Side chains at the interface of a minibinder and AP-4-A phosphorylase

The target is AP-4-A phosphorylase from Actinomycetes.

Target sequence: MIDDDITVESPYVRRRGGDSRRSDGDDVTGCLFCKTDDPSLNGVLIEKELFYVRWDNFPVAEGHVEIVPKRHVASYFDLTREEAAEAYEIIGQARDLLDKKYQPAGYTIGVNEGRAAGRTIDHLHIHLIPRHEGDVPDPRGGVRGVLPGPDPDEWSSRT

Starting minibinder sequence: QSEELKRILEELREEAREIAAEYIENGLIDPDEINVEDLPEESLEELYELFLRWAEELGREVPPGPRGRKSFKWYLRNAVERMVARRQ

A model of the two together, with the target as the first chain:
């Protein structure tokens, strides 16, 4: 009740613990991947000492997950040796779980390193995407398809 | 990042809670049996629009048409499974 020139809503002062002021910015406090204890934002299905696995909120395939370090680090290349070793292990555990649940025919694994590569959240997340036969008409090229590539029709004249 | 993003996330959270509560009341706690098709069609459309706005606020790509609706249904099923598992 310091200054009542403002029509202060009475519950805001007492409800500072439920702080809606986190909307101030998206620097460190806005990181989706740091909030592992909020199930509306972060669905954790495997948790280890340095990494966890979460459901992707905008999946491109059934069972699409992300492997995420608990430490707020943006770059794959800034992982410690211990983190890199655990990442290898937990990716394998995620694959085993997804194999049992969805029986995919394969996987696409990848990282969007940097904003030029499509990263929108500056906290490392390794995609693990189950693949099924026929999920696209022609899967050839795999990760090469992130950029326009040779198309047989590219040799044809076009307007 | 924006206040609209927070509103969208809260609405998605509340709808997932309602689905989980219905399954608990009916004694159905098997996440593999959760069927989002049981929601009224109008509720699914409103949730889908919120899902698209959420993706836009985060700069995430959601394909238009049927693929985007599949992405939404996979998200929703996973969200309901999280709410059921958390209760246990």
């Amino acid at each position: 009740m310091i200054d009542d020139d403002i029509t202060v809503e009475s519950p805001y002062v007492r409800r500072r613990g439920g702080d809606s002021r986190r909307s101030d910015g998206d620097d460190v406090t806005g990181c989706l991947f740091c909030k592992t204890d909020d199930p509306s934002l972060n669905g954790v299905l495997i948790e280890k000492e340095l990494f966890y696995v979460r459901w992707d909120n905008f999946p491109v395939a059934e069972g699409h997950v992300e492997i995420v370090p608990k430490r707020h680090v943006a770059s794959y290349f800034d992982l410690t040796r211990e983190e890199a070793a655990e990442a290898y292990e937990i990716i394998g555990q995620a694959r085993d779980l997804l194999d049992k649940k969805y029986q995919p025919a394969g996987y696409t694994i990848g990282v969007n390193e940097g904003r030029a590569a499509g990263r929108t959240i500056d906290h490392l997340h390794i995609h693990l995407i189950p693949r099924h036969e026929g999920d696209v008409p022609d899967p050839r090229g795999g990760v090469r398809g992130v950029l326009p590539g040779p198309d047989p029709d590219e040799w044809s004249s076009r307007t | 990042q924006s206040e609209e993003l927070k509103r969208i996330l809260e609405e998605l959270r509340e709808e997932a809670r309602e689905i989980a509560a219905e399954y608990i009341e009916n004694g159905l706690i098997d996440p593999d049996e959760i069927n989002v098709e049981d929601l009224p069609e109008e509720s699914l459309e409103e949730l889908y629009e919120l899902f698209l706005r959420w993706a836009e606020e985060l700069g995430r790509e959601v394909p238009p048409g049927p693929r985007g609706r599949k992405s939404f249904k996979w998200y929703l099923r996973n969200a309901v499974e999280r709410m059921v598992a958390r209760r246990q």

All structures here are computed rather than measured, so read every effect on binding as a prediction.

Round 1 changes the binder's R to E at position 13, W to Q at 54 and R to K at 77. The predicted effect on binding is unfavorable. In the starting design, R13 lies against target S40, W54 against target N57 and F58, and R77 forms a salt bridge with target E62. The variant cannot be placed reliably on the target. Reversing a charge, removing an aromatic ring and reshaping a salt bridge could each contribute.

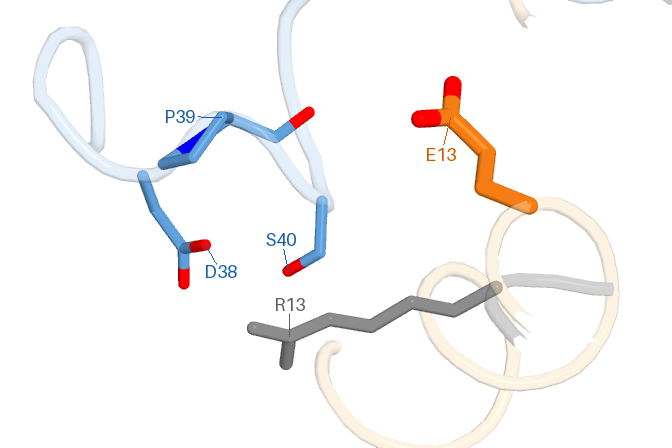
R to E at position 13 near target D38, P39 and S40, with the old side chain gray, the new one orange and target residues blue. In every panel, a dashed line is a polar contact in that particular model; the discussion ignores those that don't recur across predictions.

Round 2 tries R to H at position 77, which hurts predicted binding badly and leaves no dependable bound arrangement. Histidine is shorter than arginine and mostly uncharged, so it probably cannot reproduce the packing and charge pairing between this helix 3 position and target E62.

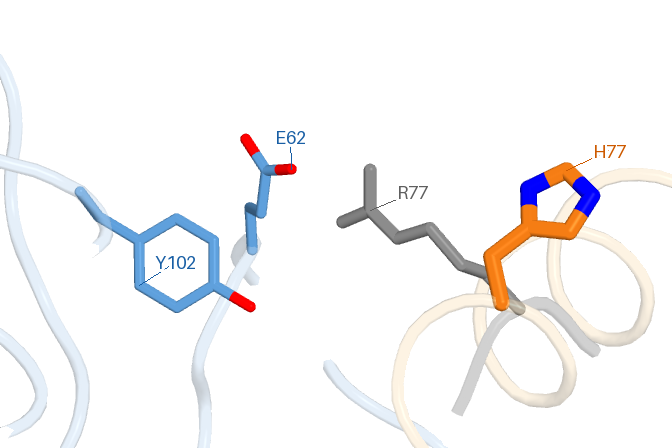
R to H at position 77, overlaid on the earlier pose, with target E62 and Y102.

In round 3, with F to W at position 51, modeled binding improves greatly. Phenylalanine in helix 2 already rests on target F58. Tryptophan keeps that contact and adds a hydrogen bond to the backbone of target N57. Its ring NH, which phenylalanine lacks, plausibly explains the gain. The binder also shifts, so that R13 gains a salt bridge with target D38 and W74 leaves target V60. This becomes the best design so far.

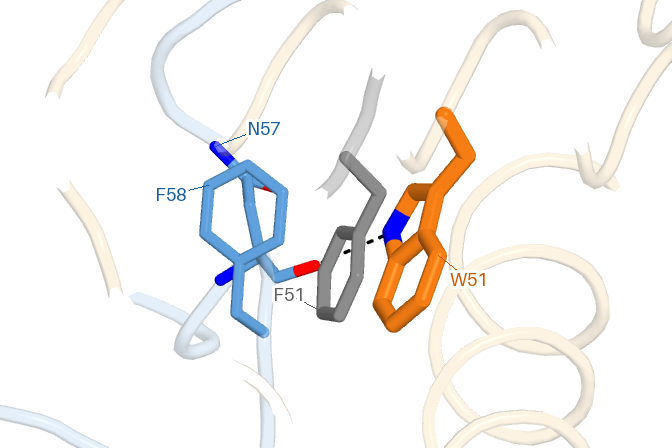
F to W at position 51, with target N57 and F58.

Round 4, N to E at position 78, is computed to be strongly unfavorable. N78, in helix 3, sits against target W55, and the variant has no trustworthy placement. A longer, charged side chain may be costly to shield from water beside that aromatic ring.

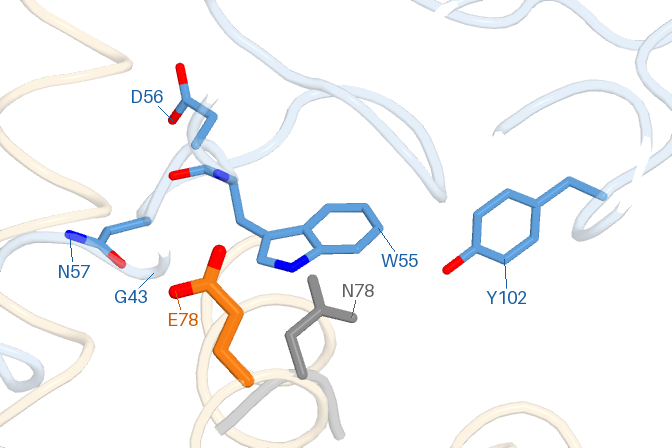
N to E at position 78, overlaid on the earlier pose, near target W55, D56 and N57.

Round 5 evaluates R to Q at position 13, P to F at 31 and W to M at 74, which together hurt predicted binding. Q13 trades the salt bridge with target D38 for contact with target S40. Loop position 31 has no lasting contact either way, while M74 keeps the tryptophan's target partners, P59, A61 and E62, and adds V60. The binder shifts, separating D32 from target K101 and N78 from target W55. No single mutation can be blamed.

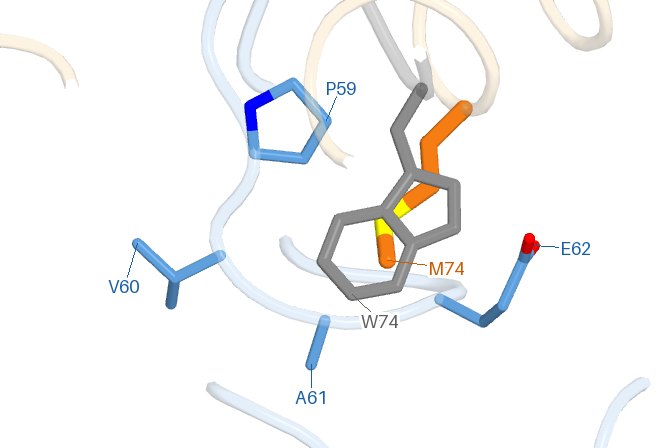
W to M at position 74, with target P59, V60, A61 and E62.

In round 6, with W to F at position 51, W to R at 74 and R to Q at 82, expected binding worsens sharply, and no convincing complex forms. Phenylalanine cannot make W51's hydrogen bond, so round 3 suggests part of the reason. Putting a charge against target P59 and A61, or altering R82's contact with target G43, may add to the cost.

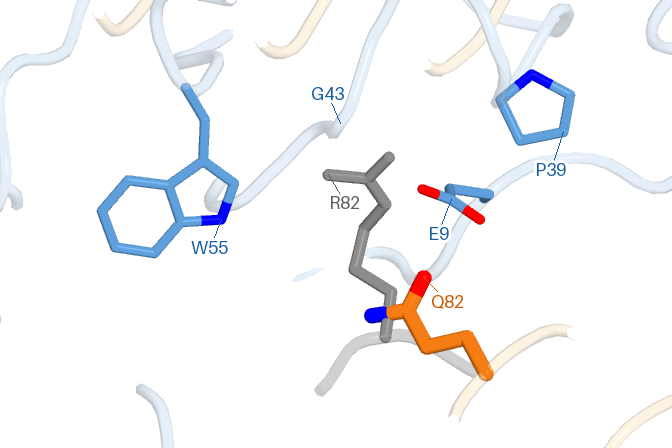
R to Q at position 82, overlaid on the earlier pose, near target P39, G43 and W55.

Round 7, L to F at position 5, is predicted to be unfavorable. Neither residue keeps contact with the target, yet the binder moves and D32 loses its salt bridge with target K101. The larger ring may act indirectly, by disturbing how helix 1 packs.

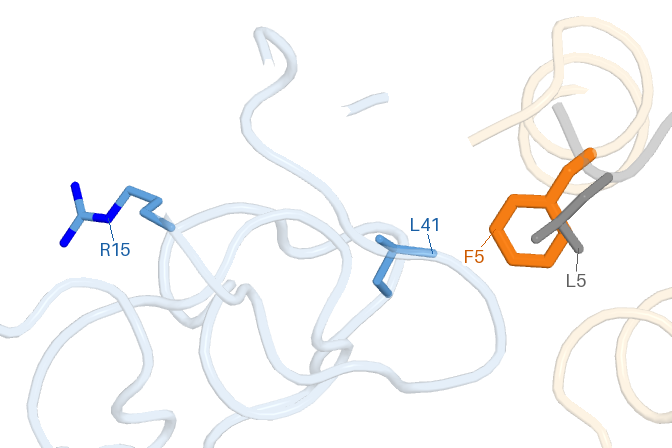
L to F at position 5, with target R15 and L41.

Round 8 tests A to I at position 16, R to Q at 60 and R to M at 82, which together help modeled binding. Position 16 stays off the interface, and Q60 meets target F58 as arginine did. Where R82 touched only target G43, M82 also reaches V44 and W55. A flexible, nonpolar side chain should suit that patch, although its contribution is not isolated. R77 loses its salt bridge with target E62, so that pair is evidently dispensable here. All three mutations carry forward.

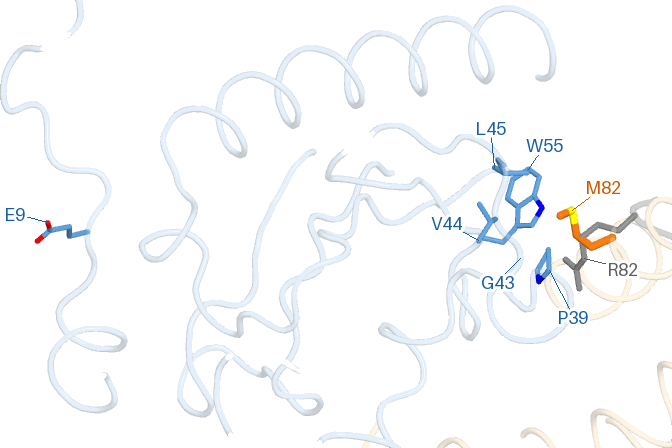
R to M at position 82, near target G43, V44, L45 and W55.

In round 9, with Q to M at position 1, predicted binding improves. Glutamine had no stable contact, whereas methionine grazes target G30, L32 and K35. Elsewhere, R86 gains a hydrogen bond to the backbone of target D37. Such light or indirect changes do not clearly explain the gain, but M1 joins the best design so far.

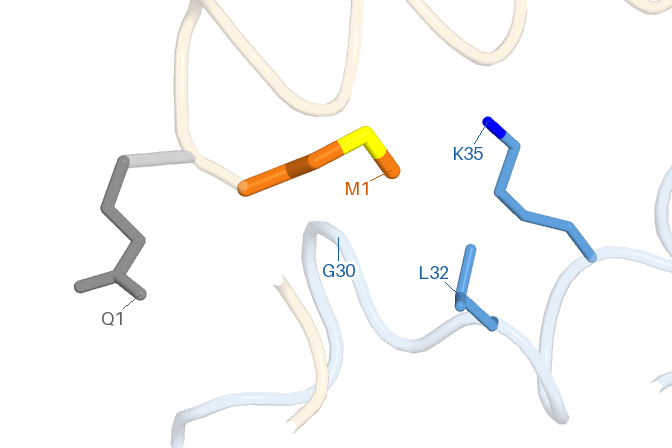
Q to M at position 1, with the old binder overlaid on the new pose, beside target G30, L32 and K35.

Round 10 combines L to Y at position 9, D to Y at 32 and V to K at 62. The computed effect is very unfavorable, and the binder's placement becomes uncertain. L9 had nestled against target L41 and V62 against target F58, while D32 only brushed target K101. Extra bulk at 9 or charge at 62 could spoil those nonpolar contacts.

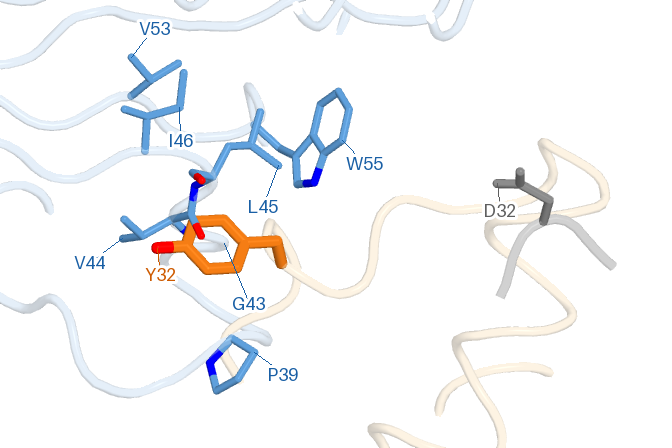
D to Y at position 32, overlaid on the earlier pose, near target V44, L45, I46 and W55.

Round 11 examines L to F at position 58, Q to S at 60 and E to K at 81, which severely hurt predicted binding and yield no credible complex. Binder L58 and Q60 had both leaned on target F58, and E81 formed a salt bridge with target K101. Lysine at 81 would turn that attraction into repulsion, though altered packing around target F58 may matter as much.

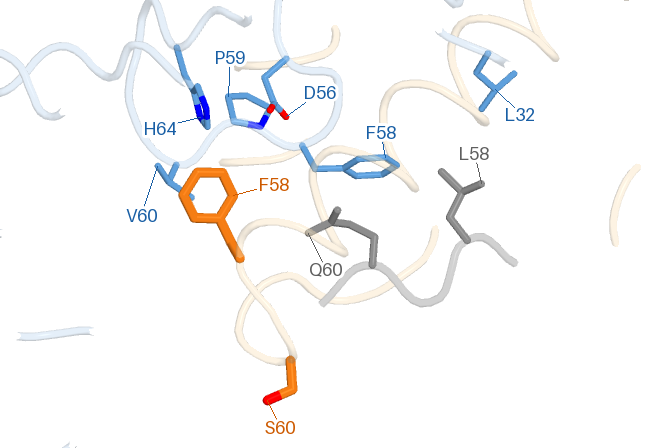
L to F at position 58 and Q to S at 60, overlaid on the earlier pose, near target F58, P59 and V60.

In round 12, with G to H at position 59, modeled binding worsens greatly. Both residues merely skim target T120. Elsewhere, R13 stops packing against target D38, Y75 loses its hydrogen bond to the backbone of target S40, and R77 moves away from target K101. Glycine allows backbone angles that strain other residues, so this loop may need it to keep its shape.

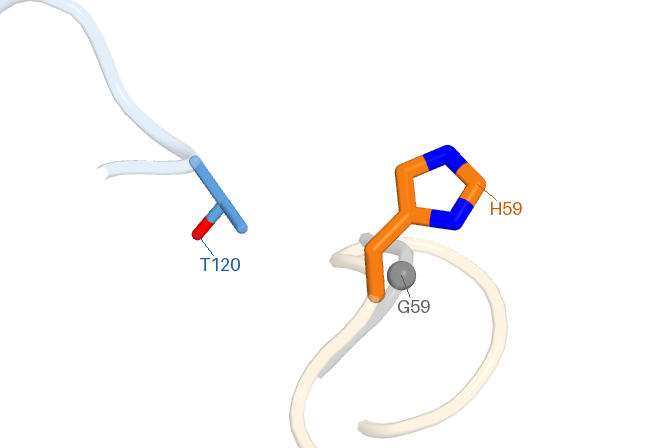
G to H at position 59, with target T120.

Round 13, R to H at position 86, has essentially no predicted effect. Histidine keeps contact with target P39 but gives up the packing and hydrogen bond with target D37, while binder M83 gains contact with target S40. The D37 contacts appear replaceable. The mutation is not kept.

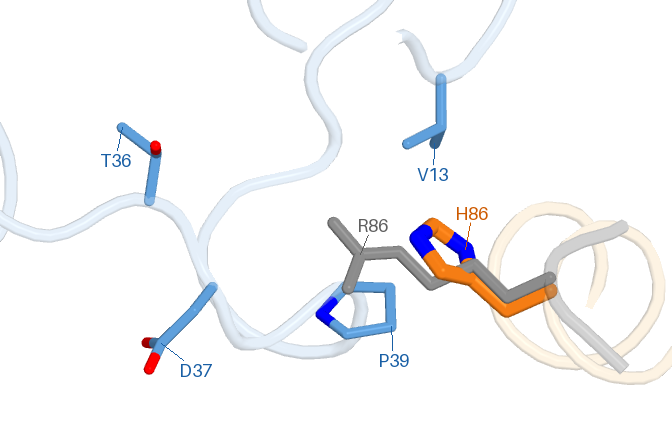
R to H at position 86, near target T36, D37 and P39.

Round 14 tries R to H at position 13, which neither helps nor hurts computed binding. The salt bridge with target D38 gives way to faint contact with D38 and S40, and binder S71 gains packing against target P59. The bridge seems to add little overall, and R13 stays.

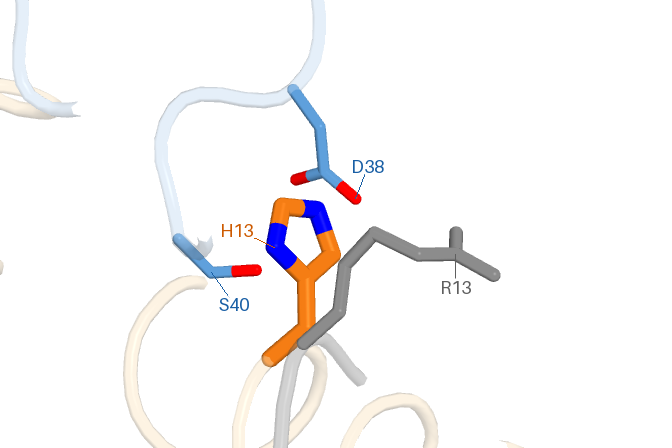
R to H at position 13, with target D38 and S40.

In round 15, with R to E at position 86, predicted binding holds. Like histidine, glutamate retains target P39 and loses target D37. Tolerance of a reversed charge suggests that this end of helix 3 needs little beyond simple packing. The best design so far is unchanged.

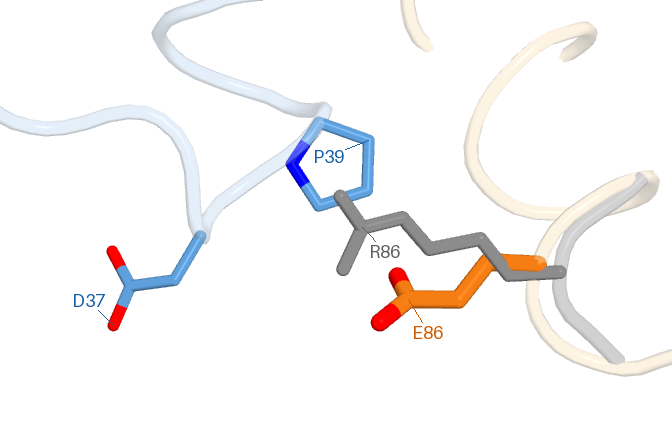
R to E at position 86, with the old binder overlaid on the new pose, beside target D37 and P39.

Round 16 makes W to F at position 54, Y to F at 75 and M to A at 83, with no appreciable effect on modeled binding. F54 keeps target N57 and F58 but loses L41. F75, lacking a hydroxyl, drops the hydrogen bond to target S40, keeps N57 and picks up L41. A83 no longer reaches target P39. Binder L12 and M82 gain contacts with target L41 and L45, respectively, while R13 loses packing with target D38 and R86 its hydrogen bond. Gains and losses may cancel, and the set is not kept.

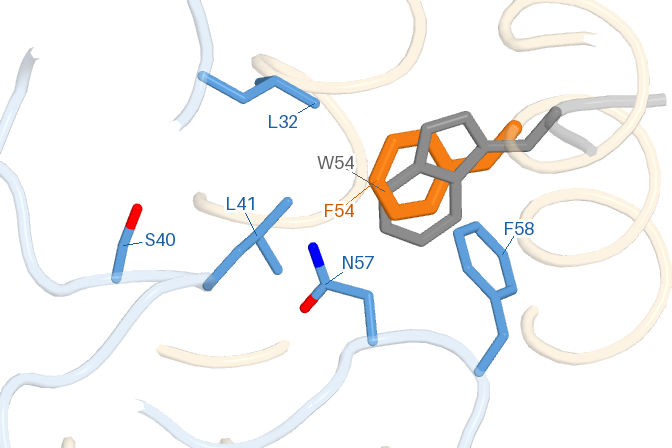
W to F at position 54, near target L41, N57 and F58.

Round 17 evaluates R to Q at position 13, Q to Y at 60 and M to L at 82, which greatly hurt expected binding and leave the bound position unresolved. The old residues engaged target D38, F58 and the patch around W55, respectively. Since round 14 tolerates losing the D38 bridge, the bulky tyrosine or branched leucine looks more suspect, but neither is tested alone.

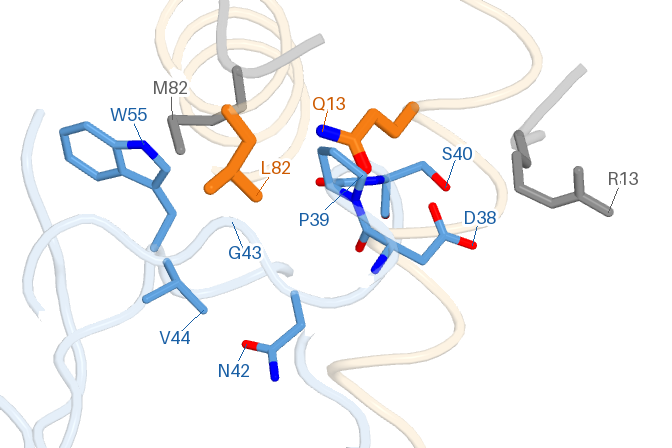
M to L at position 82 and R to Q at 13, overlaid on the earlier pose, near target D38, G43, V44 and W55.

In round 18, with Q to V at position 60, predicted binding holds. Valine contacts target F58 as glutamine and arginine did, suggesting that this contact needs no polar group. Binder M82 gains target L45, and R77 moves away from the like charge of target K101. The mutation is not kept.

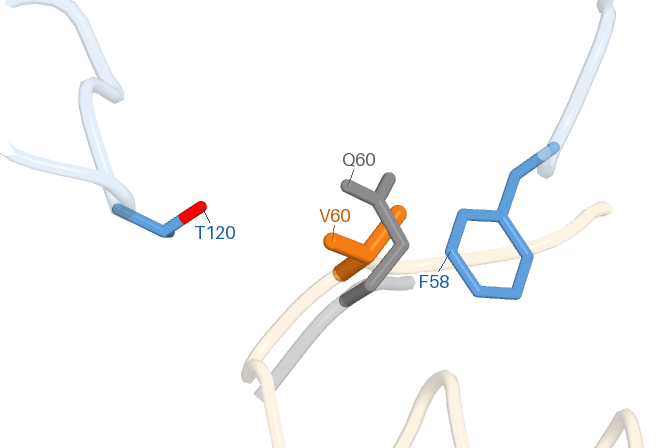
Q to V at position 60, with target F58 and T120.

The best design overall comes from round 9. It carries Q to M at position 1, A to I at 16, F to W at 51, R to Q at 60 and R to M at 82. Its interface is modeled with confidence, and its predicted binding is far better than that of the start.

Final sequence: MSEELKRILEELREEIREIAAEYIENGLIDPDEINVEDLPEESLEELYELWLRWAEELGQEVPPGPRGRKSFKWYLRNAVEMMVARRQ

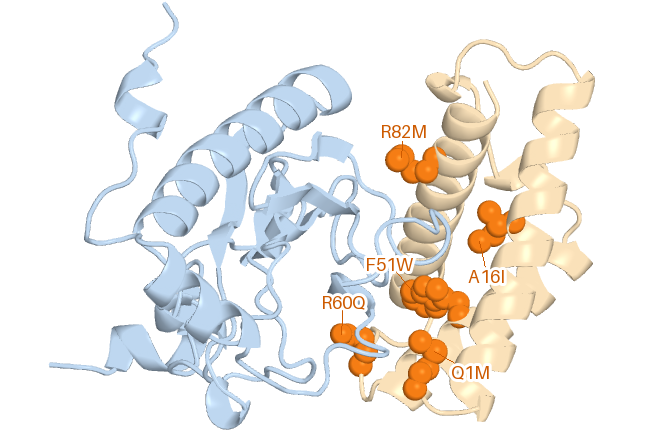
The whole final complex, with the target pale blue, the binder pale orange and side chains that differ from the start as orange spheres.

The predictions favor a binder that surrounds target F58 with mostly nonpolar side chains, here W51, W54, A55, L58, Q60 and V62. Tryptophan at 51 has the clearest support, offering both a ring and a hydrogen bond to the backbone of target N57. Along helix 3, the favored design lays W74 across target P59 to E62, sets small, neutral N78 and flexible M82 against target W55, and pairs E81 with target K101, although 74, 81 and 82 are only varied alongside other positions. Methionine is preferred to glutamine at position 1.

The predictions tolerate histidine at binder position 13, valine at 60, and histidine or glutamate at 86. They argue strongly against histidine at 59 or 77 and glutamate at 78, and also against phenylalanine at 5. They thus favor keeping G59 and L5, even though neither makes much contact with the target.